Q: How does a nanobody grip a site that mixes hydrophobic strand residues with loops carrying aspartates and an arginine? The target is a DOMON domain-containing protein from Nitrosomonas.

Target: MKKLYLFVLLSLFSITSQAAGQFDGIYMISINGSVTNYVTLHENANTSQMIAAIIDPDPDTTWMALSGTRIGNTATFATIAGASAMDISLNIRADFNSNNPNPTATIISCVDGVNYSCRFPAGTTLNMIKIF

Starting nanobody, numbered sequentially: QVQLVESGGGLVQAGGSLKVSCAASGRTSDILLYAWFRQAPGKEREFVSGIDRYGDTDYADSVKGRFTISRDNTKNTVSLQMDSLKPEDTAVYYCAARFGGFGYSWNPDKFRYWGQGTQVTVSS

Folding the sequences together gives this model.
Amino acid sequence: MKKLYLFVLLSLFSITSQAAGQFDGIYMISINGSVTNYVTLHENANTSQMIAAIIDPDPDTTWMALSGTRIGNTATFATIAGASAMDISLNIRADFNSNNPNPTATIISCVDGVNYSCRFPAGTTLNMIKIF
Amino acid sequence: QVQLVESGGGLVQAGGSLKVSCAASGRTSDILLYAWFRQAPGKEREFVSGIDRYGDTDYADSVKGRFTISRDNTKNTVSLQMDSLKPEDTAVYYCAARFGGFGYSWNPDKFRYWGQGTQVTVSS
């Protein structure tokens, strides 16, 4: 009875567990083979919260911070109000696969700001390549 | 980084046509937007026309239907065909470029790379 109980607990832990920080890193973002941005990801070990910072490769142009949460292998991110050089509002879903180190991301929505227009429509997919 | 060189400016009679071109060199594959701006004496620099990497275009109201922007990514050139020219089109025309992000703007303060300009003069 103790051995069976312990075996069942280990099996349940294995099925449901995804380690916090497993997907942390620096990712290169590309569309149709062209690099557009770099993004940093960090997951808080004590919450489901994730932070992303999108950095434009042109040093004088743009950046954006996003916050979100991860459930299993899926994370959603939204622009943090007031934490961007661009005044657009972006909502993104990232799909991680523990068998593939390179996630995919999809733009769920983008809303124009006063000073900037959205470049990509909803449904645009992005290749994310982990580089660090 | 990116160098931009304009050509094709000159003197033309009102109602005439002129084509200005911009040759880009350096990191041209990263350029999202090309734009033409112009500055007349004693005036602020103003947006004329722009084109993105995908061929989508925009025009100032004052030039719509008269000017046509085009982009050749094989030759790394952007051109502005200017038809039905008016004396008020007289200006220095500047080619500008910027890299991409998740947003864009036609505000000249948002463009990093600039050519030296080419003079267009429209006589009455």

A: It has to cover the nonpolar surface while accommodating both charges. Initially, CDR3 sets F102 against target N37, I54, L90, I107, F120 and L126, while the backbones of F102 and Y104 hydrogen-bond to those of target R119 and S117. All structures and outcomes here are computed predictions, not laboratory measurements.

Q: Each step mutates the reference, the best nanobody so far. What does Y104H/R112H in CDR3 do?

A: The modelled interface deteriorates sharply, leaving no reliable pose. Y104 lies along target S117, C118 and R119, and R112 forms a salt bridge with target D60. Histidine is shorter and mostly neutral, so either replacement could be responsible.

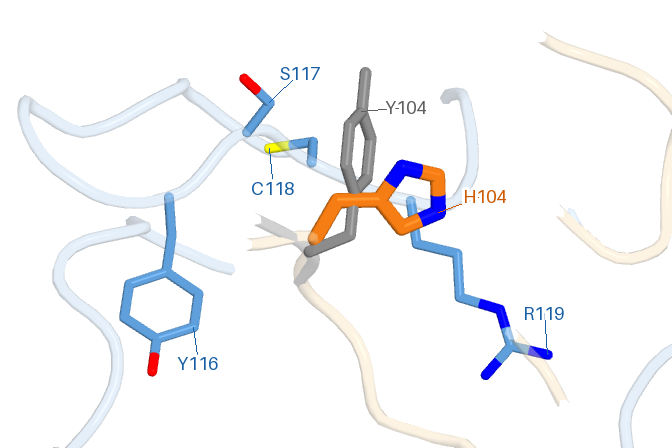
Y104H beside target Y116 to R119, with the old side chain gray, the new orange and target residues blue. The close-ups each come from a single predicted structure, whose polar contacts are dashed; a bond that most other predictions lack is treated as absent in the text.

Q: And G100S/G103K, in the same loop?

A: This is expected to be a much weaker binder, with no dependable placement. G100 only grazes the target, as does G103 near target M86 and I88. Added side chains may strain the loop or bring charge against nonpolar surface.

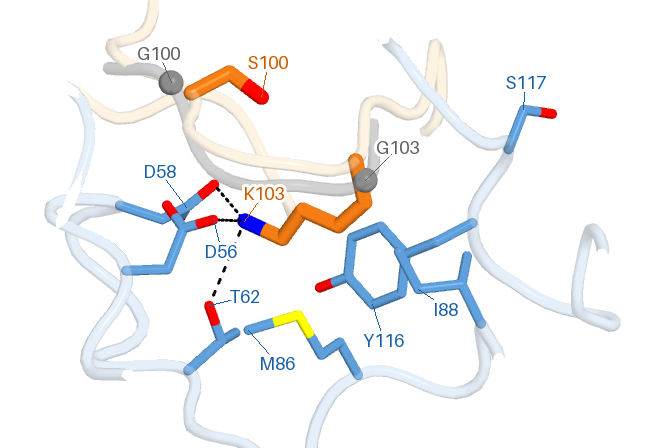
G100S/G103K with target D56, M86, I88 and Y116.

Q: What about F99H/G101T?

A: The modelled interface deteriorates. H99 still rests on target D58, and T101 keeps the backbone hydrogen bond to target R119 while adding a bond to target N37. However, binder R112 loses its salt bridge with target D60, which may outweigh that gain.

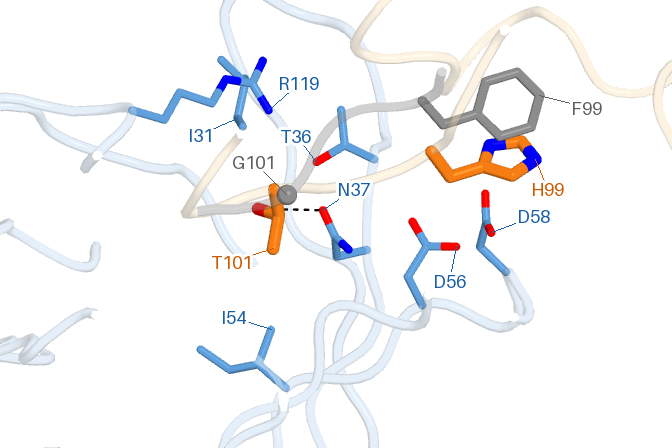
F99H/G101T with target N37, D58 and R119.

Q: How does G101A/S105A fare?

A: It is expected to be a weaker binder. Position 101 loses its hydrogen bond to target R119, and A105 lacks the hydroxyl that bonds to target N115's backbone. New links from binder R98 to target D56 and binder K110 to target Y116 apparently cannot compensate.

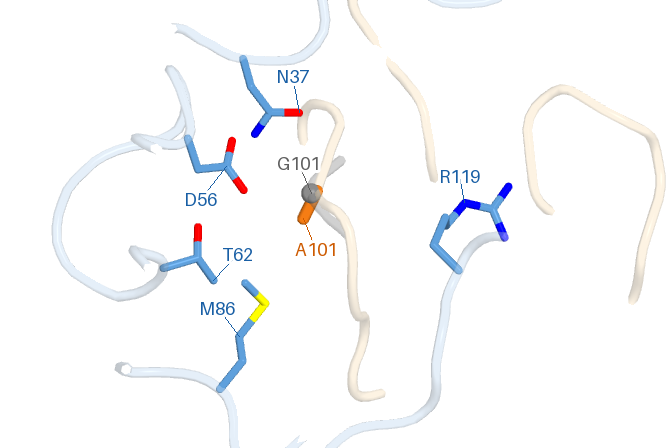
G101A with target N37, D56 and R119.

Q: What follows from F99Y alone?

A: The modelled interface is essentially unchanged. Tyrosine keeps the ring against target D58 and also touches target T61, without evident benefit. The starting design remains the reference.

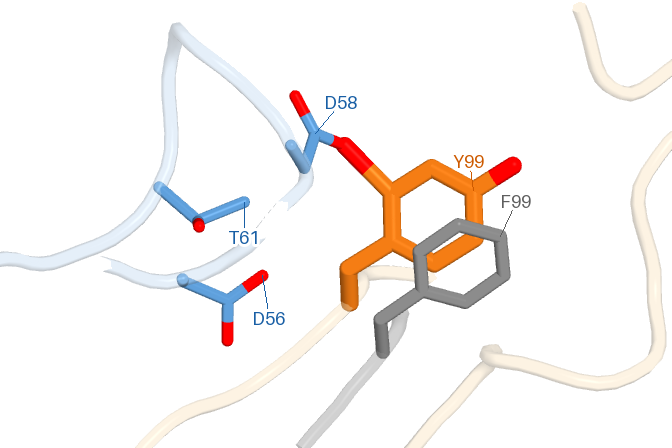
F99Y with target D58 and T61.

Q: And R98D/G100A, including a charge reversal?

A: Predicted binding stays about the same. Binder R98 and G100 only brush the target, and their replacements make no lasting contact, so little seems to be at stake.

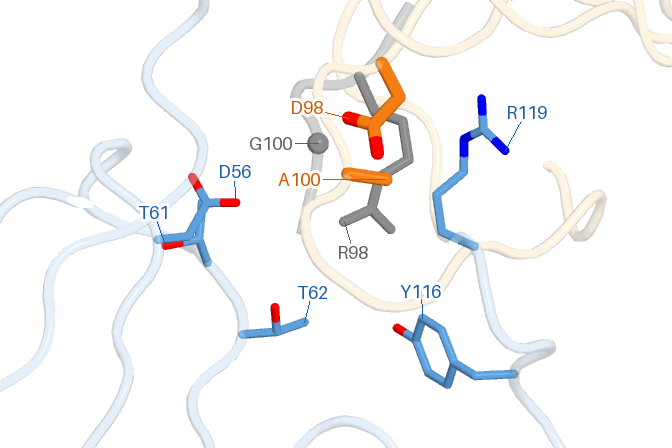
R98D/G100A with target D56, T62, Y116 and R119.

Q: What about L32Y/F99Y, spanning CDR1 and CDR3?

A: The modelled interface improves, and this becomes the reference. Position 32 still lies against target R119, and 99 against target D58. Since F99Y alone is neutral, L32Y probably drives the gain, perhaps because an aromatic face suits arginine's flat, charged end better than leucine does.

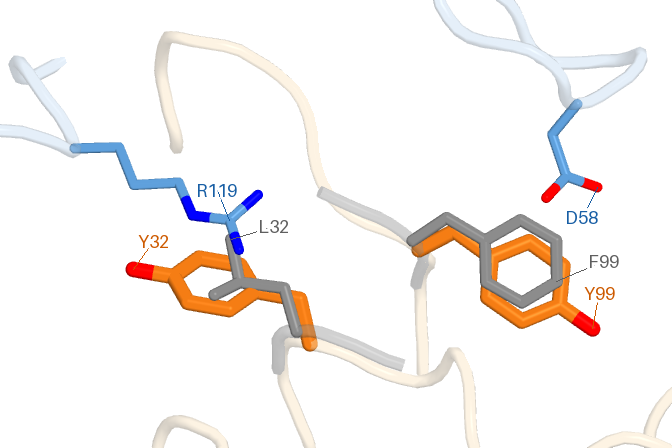
L32Y/F99Y with target R119 and D58.

Q: What does R53E in CDR2 do?

A: It leaves the modelled interface about level. The binder trades a hydrogen bond to target S34 for a salt bridge with target R119, apparently an even exchange. The reference keeps R53.

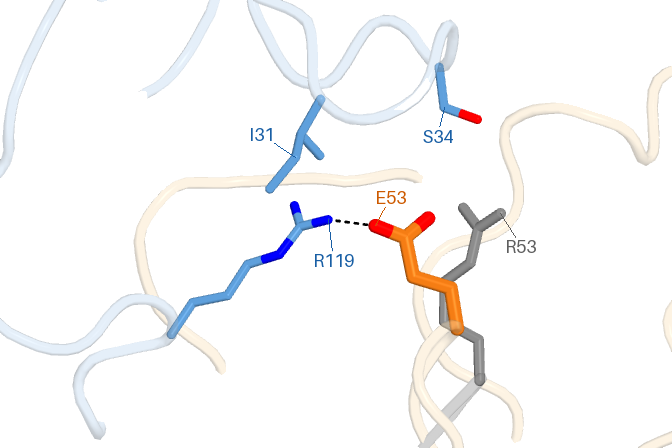
R53E with target S34 and R119.

Q: And D58K/N107K, in the binder's CDR2 and CDR3?

A: Expect a stronger binder; both mutations carry forward. Neither original residue holds a steady contact, and K58 still has none, but the longer K107 hydrogen-bonds to target N115. That bond is a plausible cause, though the mutations are not tested separately.

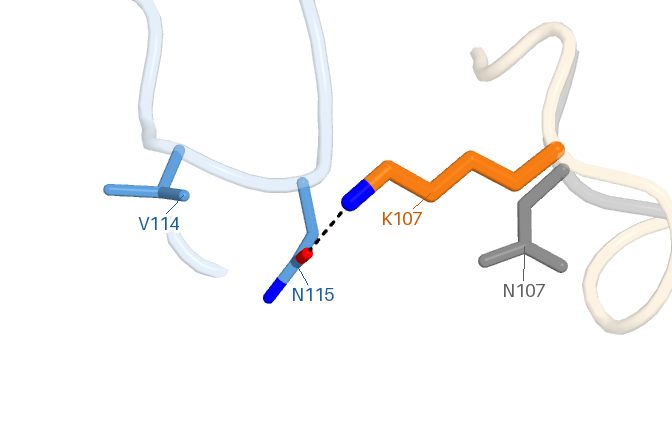
N107K with target V114 and N115.

Q: What happens with F102H in CDR3?

A: The modelled interface deteriorates severely, and no trustworthy pose remains. F102 sits among target I54, L90, I107, F120 and L126. Histidine is smaller and polar, and burying its nitrogens in that hydrophobic pocket is probably costly.

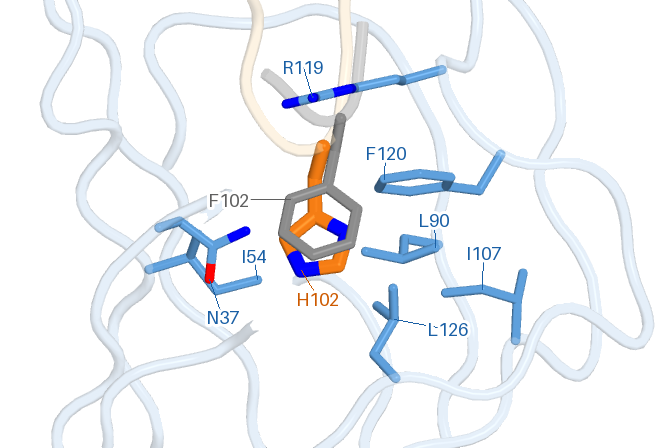
F102H with target I54, L90, I107, F120 and L126.

Q: And F102H/Y104D together?

A: Again a far weaker binder is expected, with its position uncertain. Aspartate also removes the ring lying along target S117 to R119, but F102H alone is so damaging that Y104D cannot be judged.

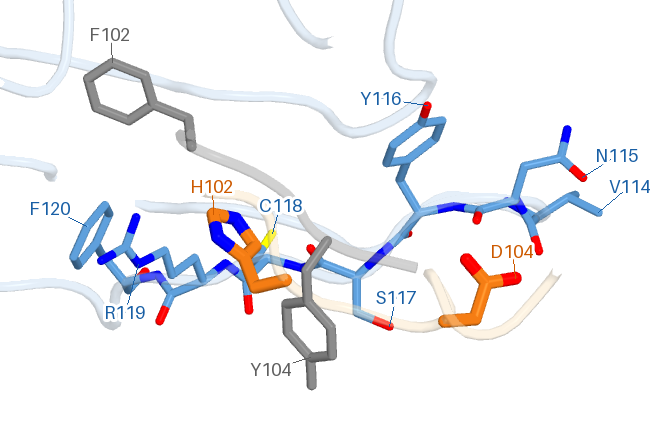
F102H/Y104D laid onto the reference pose, beside target V114 to F120.

Q: What comes of Y54D in CDR2?

A: The modelled interface improves, giving a new reference. Neither tyrosine nor aspartate steadily touches the target here. Elsewhere, binder Y113 gains a hydrogen bond to target D58 and F102 loses contact with target N37. Any effect seems indirect, and the contacts do not clearly explain it.

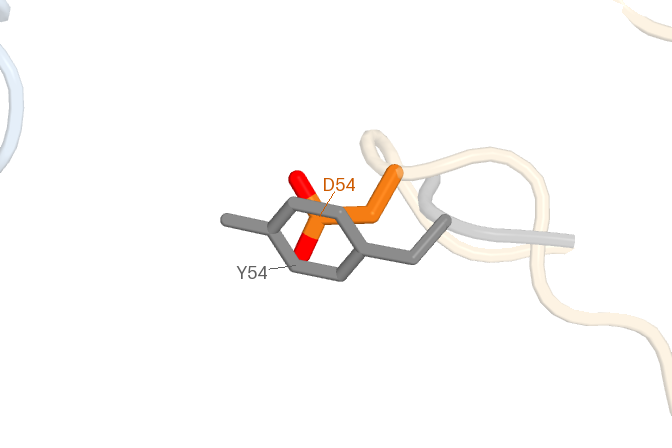
Y54D, with no target residue close enough to draw.

Q: How about F102I/G103Y in CDR3?

A: This is expected to be a weaker binder. Y103 hydrogen-bonds to target D56 and meets target T62, M86 and I88, but the pose shifts. I102 retains target I54 and F120 while losing L90, I107 and L126, and binder Y113 loses its bond to target D58. The new contacts may not repay a less well filled pocket.

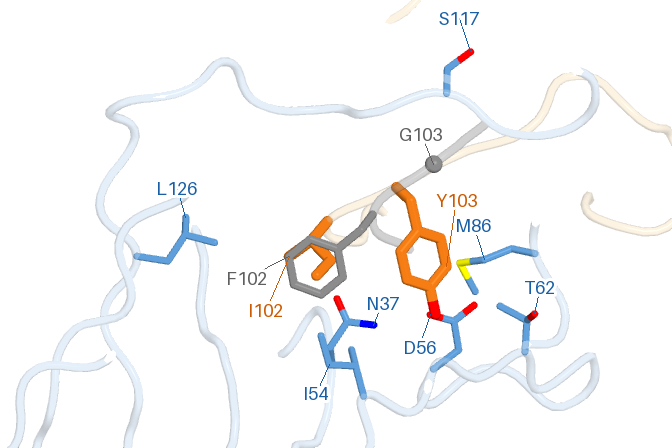
F102I/G103Y with target I54, D56, M86 and L126.

Q: And G100Y/F102M?

A: The modelled interface deteriorates greatly. Y100 reaches target T36 and R119, which glycine at most grazes, while M102 keeps much of the pocket but loses target I107. Bulk at 100 or a flexible chain replacing the ring could each be the cause.

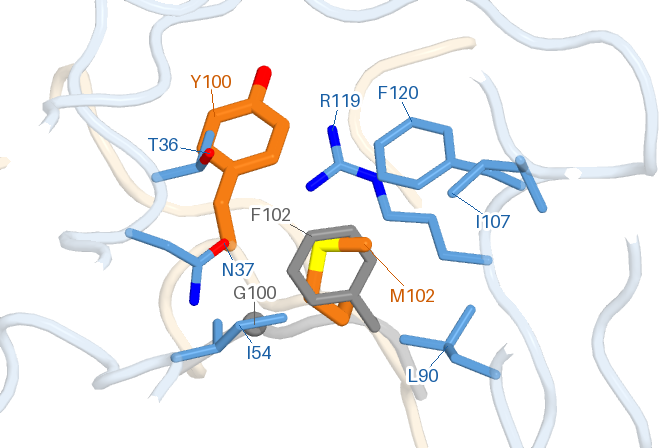
G100Y/F102M with target T36, I107, R119 and F120.

Q: What does I31L in CDR1 change?

A: Expected binding barely moves. Neither isomer has a persistent target contact, which probably explains the tolerance.

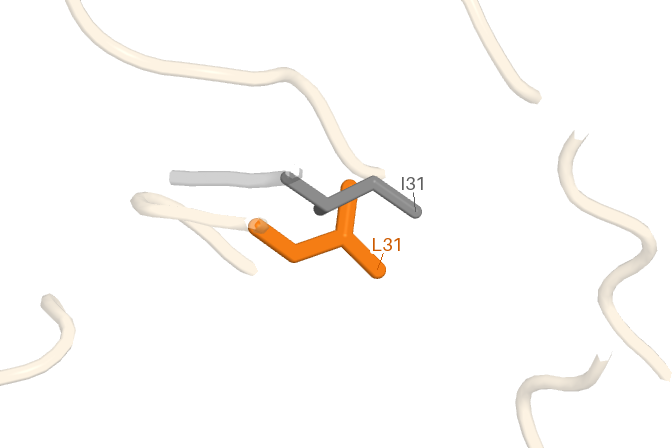
I31L, with no target residue near enough to show.

Q: What about F102H/G103Y?

A: A much weaker binder is predicted, without a credible pose. Tyrosine in place of the lightly touching G103 does not rescue histidine, consistent with the target's pocket disfavoring a polar ring.

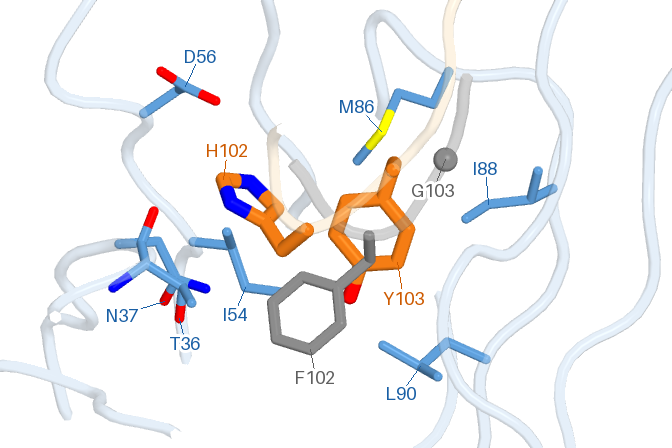
F102H/G103Y with target I54, D56, M86 and L90.

Q: And G100A by itself?

A: The modelled interface holds steady. Alanine gains a backbone hydrogen bond to target R119, and binder F102 regains target N37, but binder R53 comes near the like-charged target R119. These may cancel, and the reference keeps glycine.

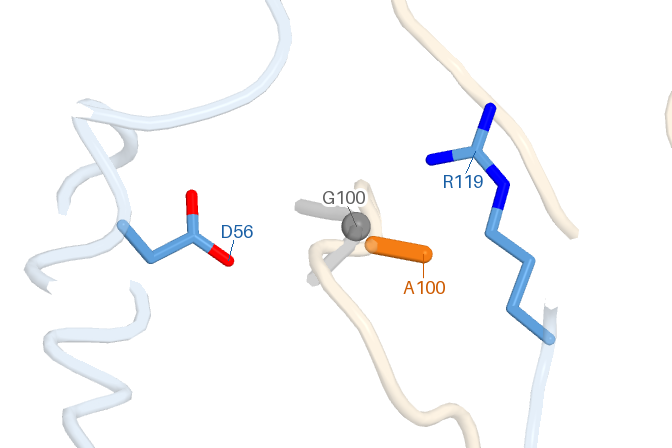
G100A with target D56 and R119.

Q: What does K110R in CDR3 do?

A: The modelled interface deteriorates. Lysine lies against target N115 and Y116, whereas arginine keeps only Y116. The charge is the same, so the broader tip may fit this loop less well.

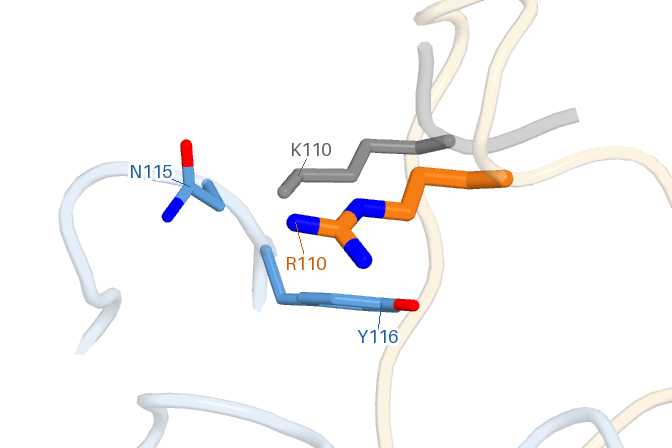
K110R with target N115 and Y116.

Q: Which design is best overall?

A: The one carrying L32Y/Y54D/D58K/F99Y/N107K. It is expected to be a much stronger binder than the start, although confidence in its interface is only moderate.

Final nanobody: QVQLVESGGGLVQAGGSLKVSCAASGRTSDIYLYAWFRQAPGKEREFVSGIDRDGDTKYADSVKGRFTISRDNTKNTVSLQMDSLKPEDTAVYYCAARYGGFGYSWKPDKFRYWGQGTQVTVSS

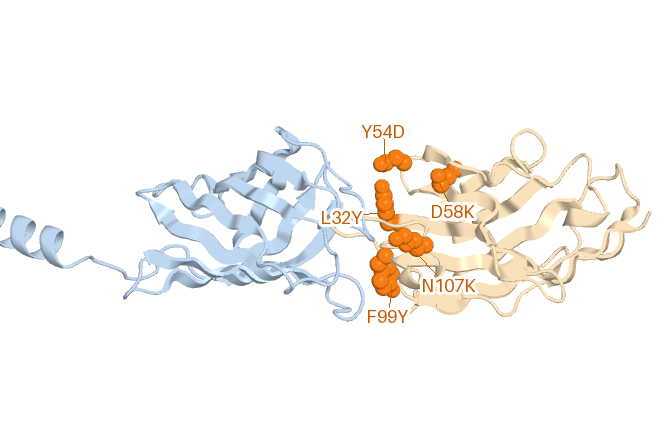
The final complex, with the target pale blue, the binder pale orange and mutated side chains as orange spheres.

Q: What does this target want from a binder?

A: The predictions favor phenylalanine at 102, filling the pocket of target I54, L90, I107, F120 and L126. Around it, the backbones of G101, F102 and Y104 bond to target R119 and S117. The target's V114 to Y116 loop suits serine at 105 and lysines at 107 and 110, while target R119 appears to favor tyrosine at 32. On the acidic side, binder Y99 and Y113 meet target D58, and binder R27 pairs with target D56. Binder D54 and K58 are retained without direct contacts.

The predictions argue against histidine at 102 and arginine at 110. They also suggest caution with other replacements at 102, enlarging G101 or G103, bulk at 100, and replacing Y104, though that evidence comes only from combined mutations. An added hydrogen bond or salt bridge does not by itself ensure stronger predicted binding.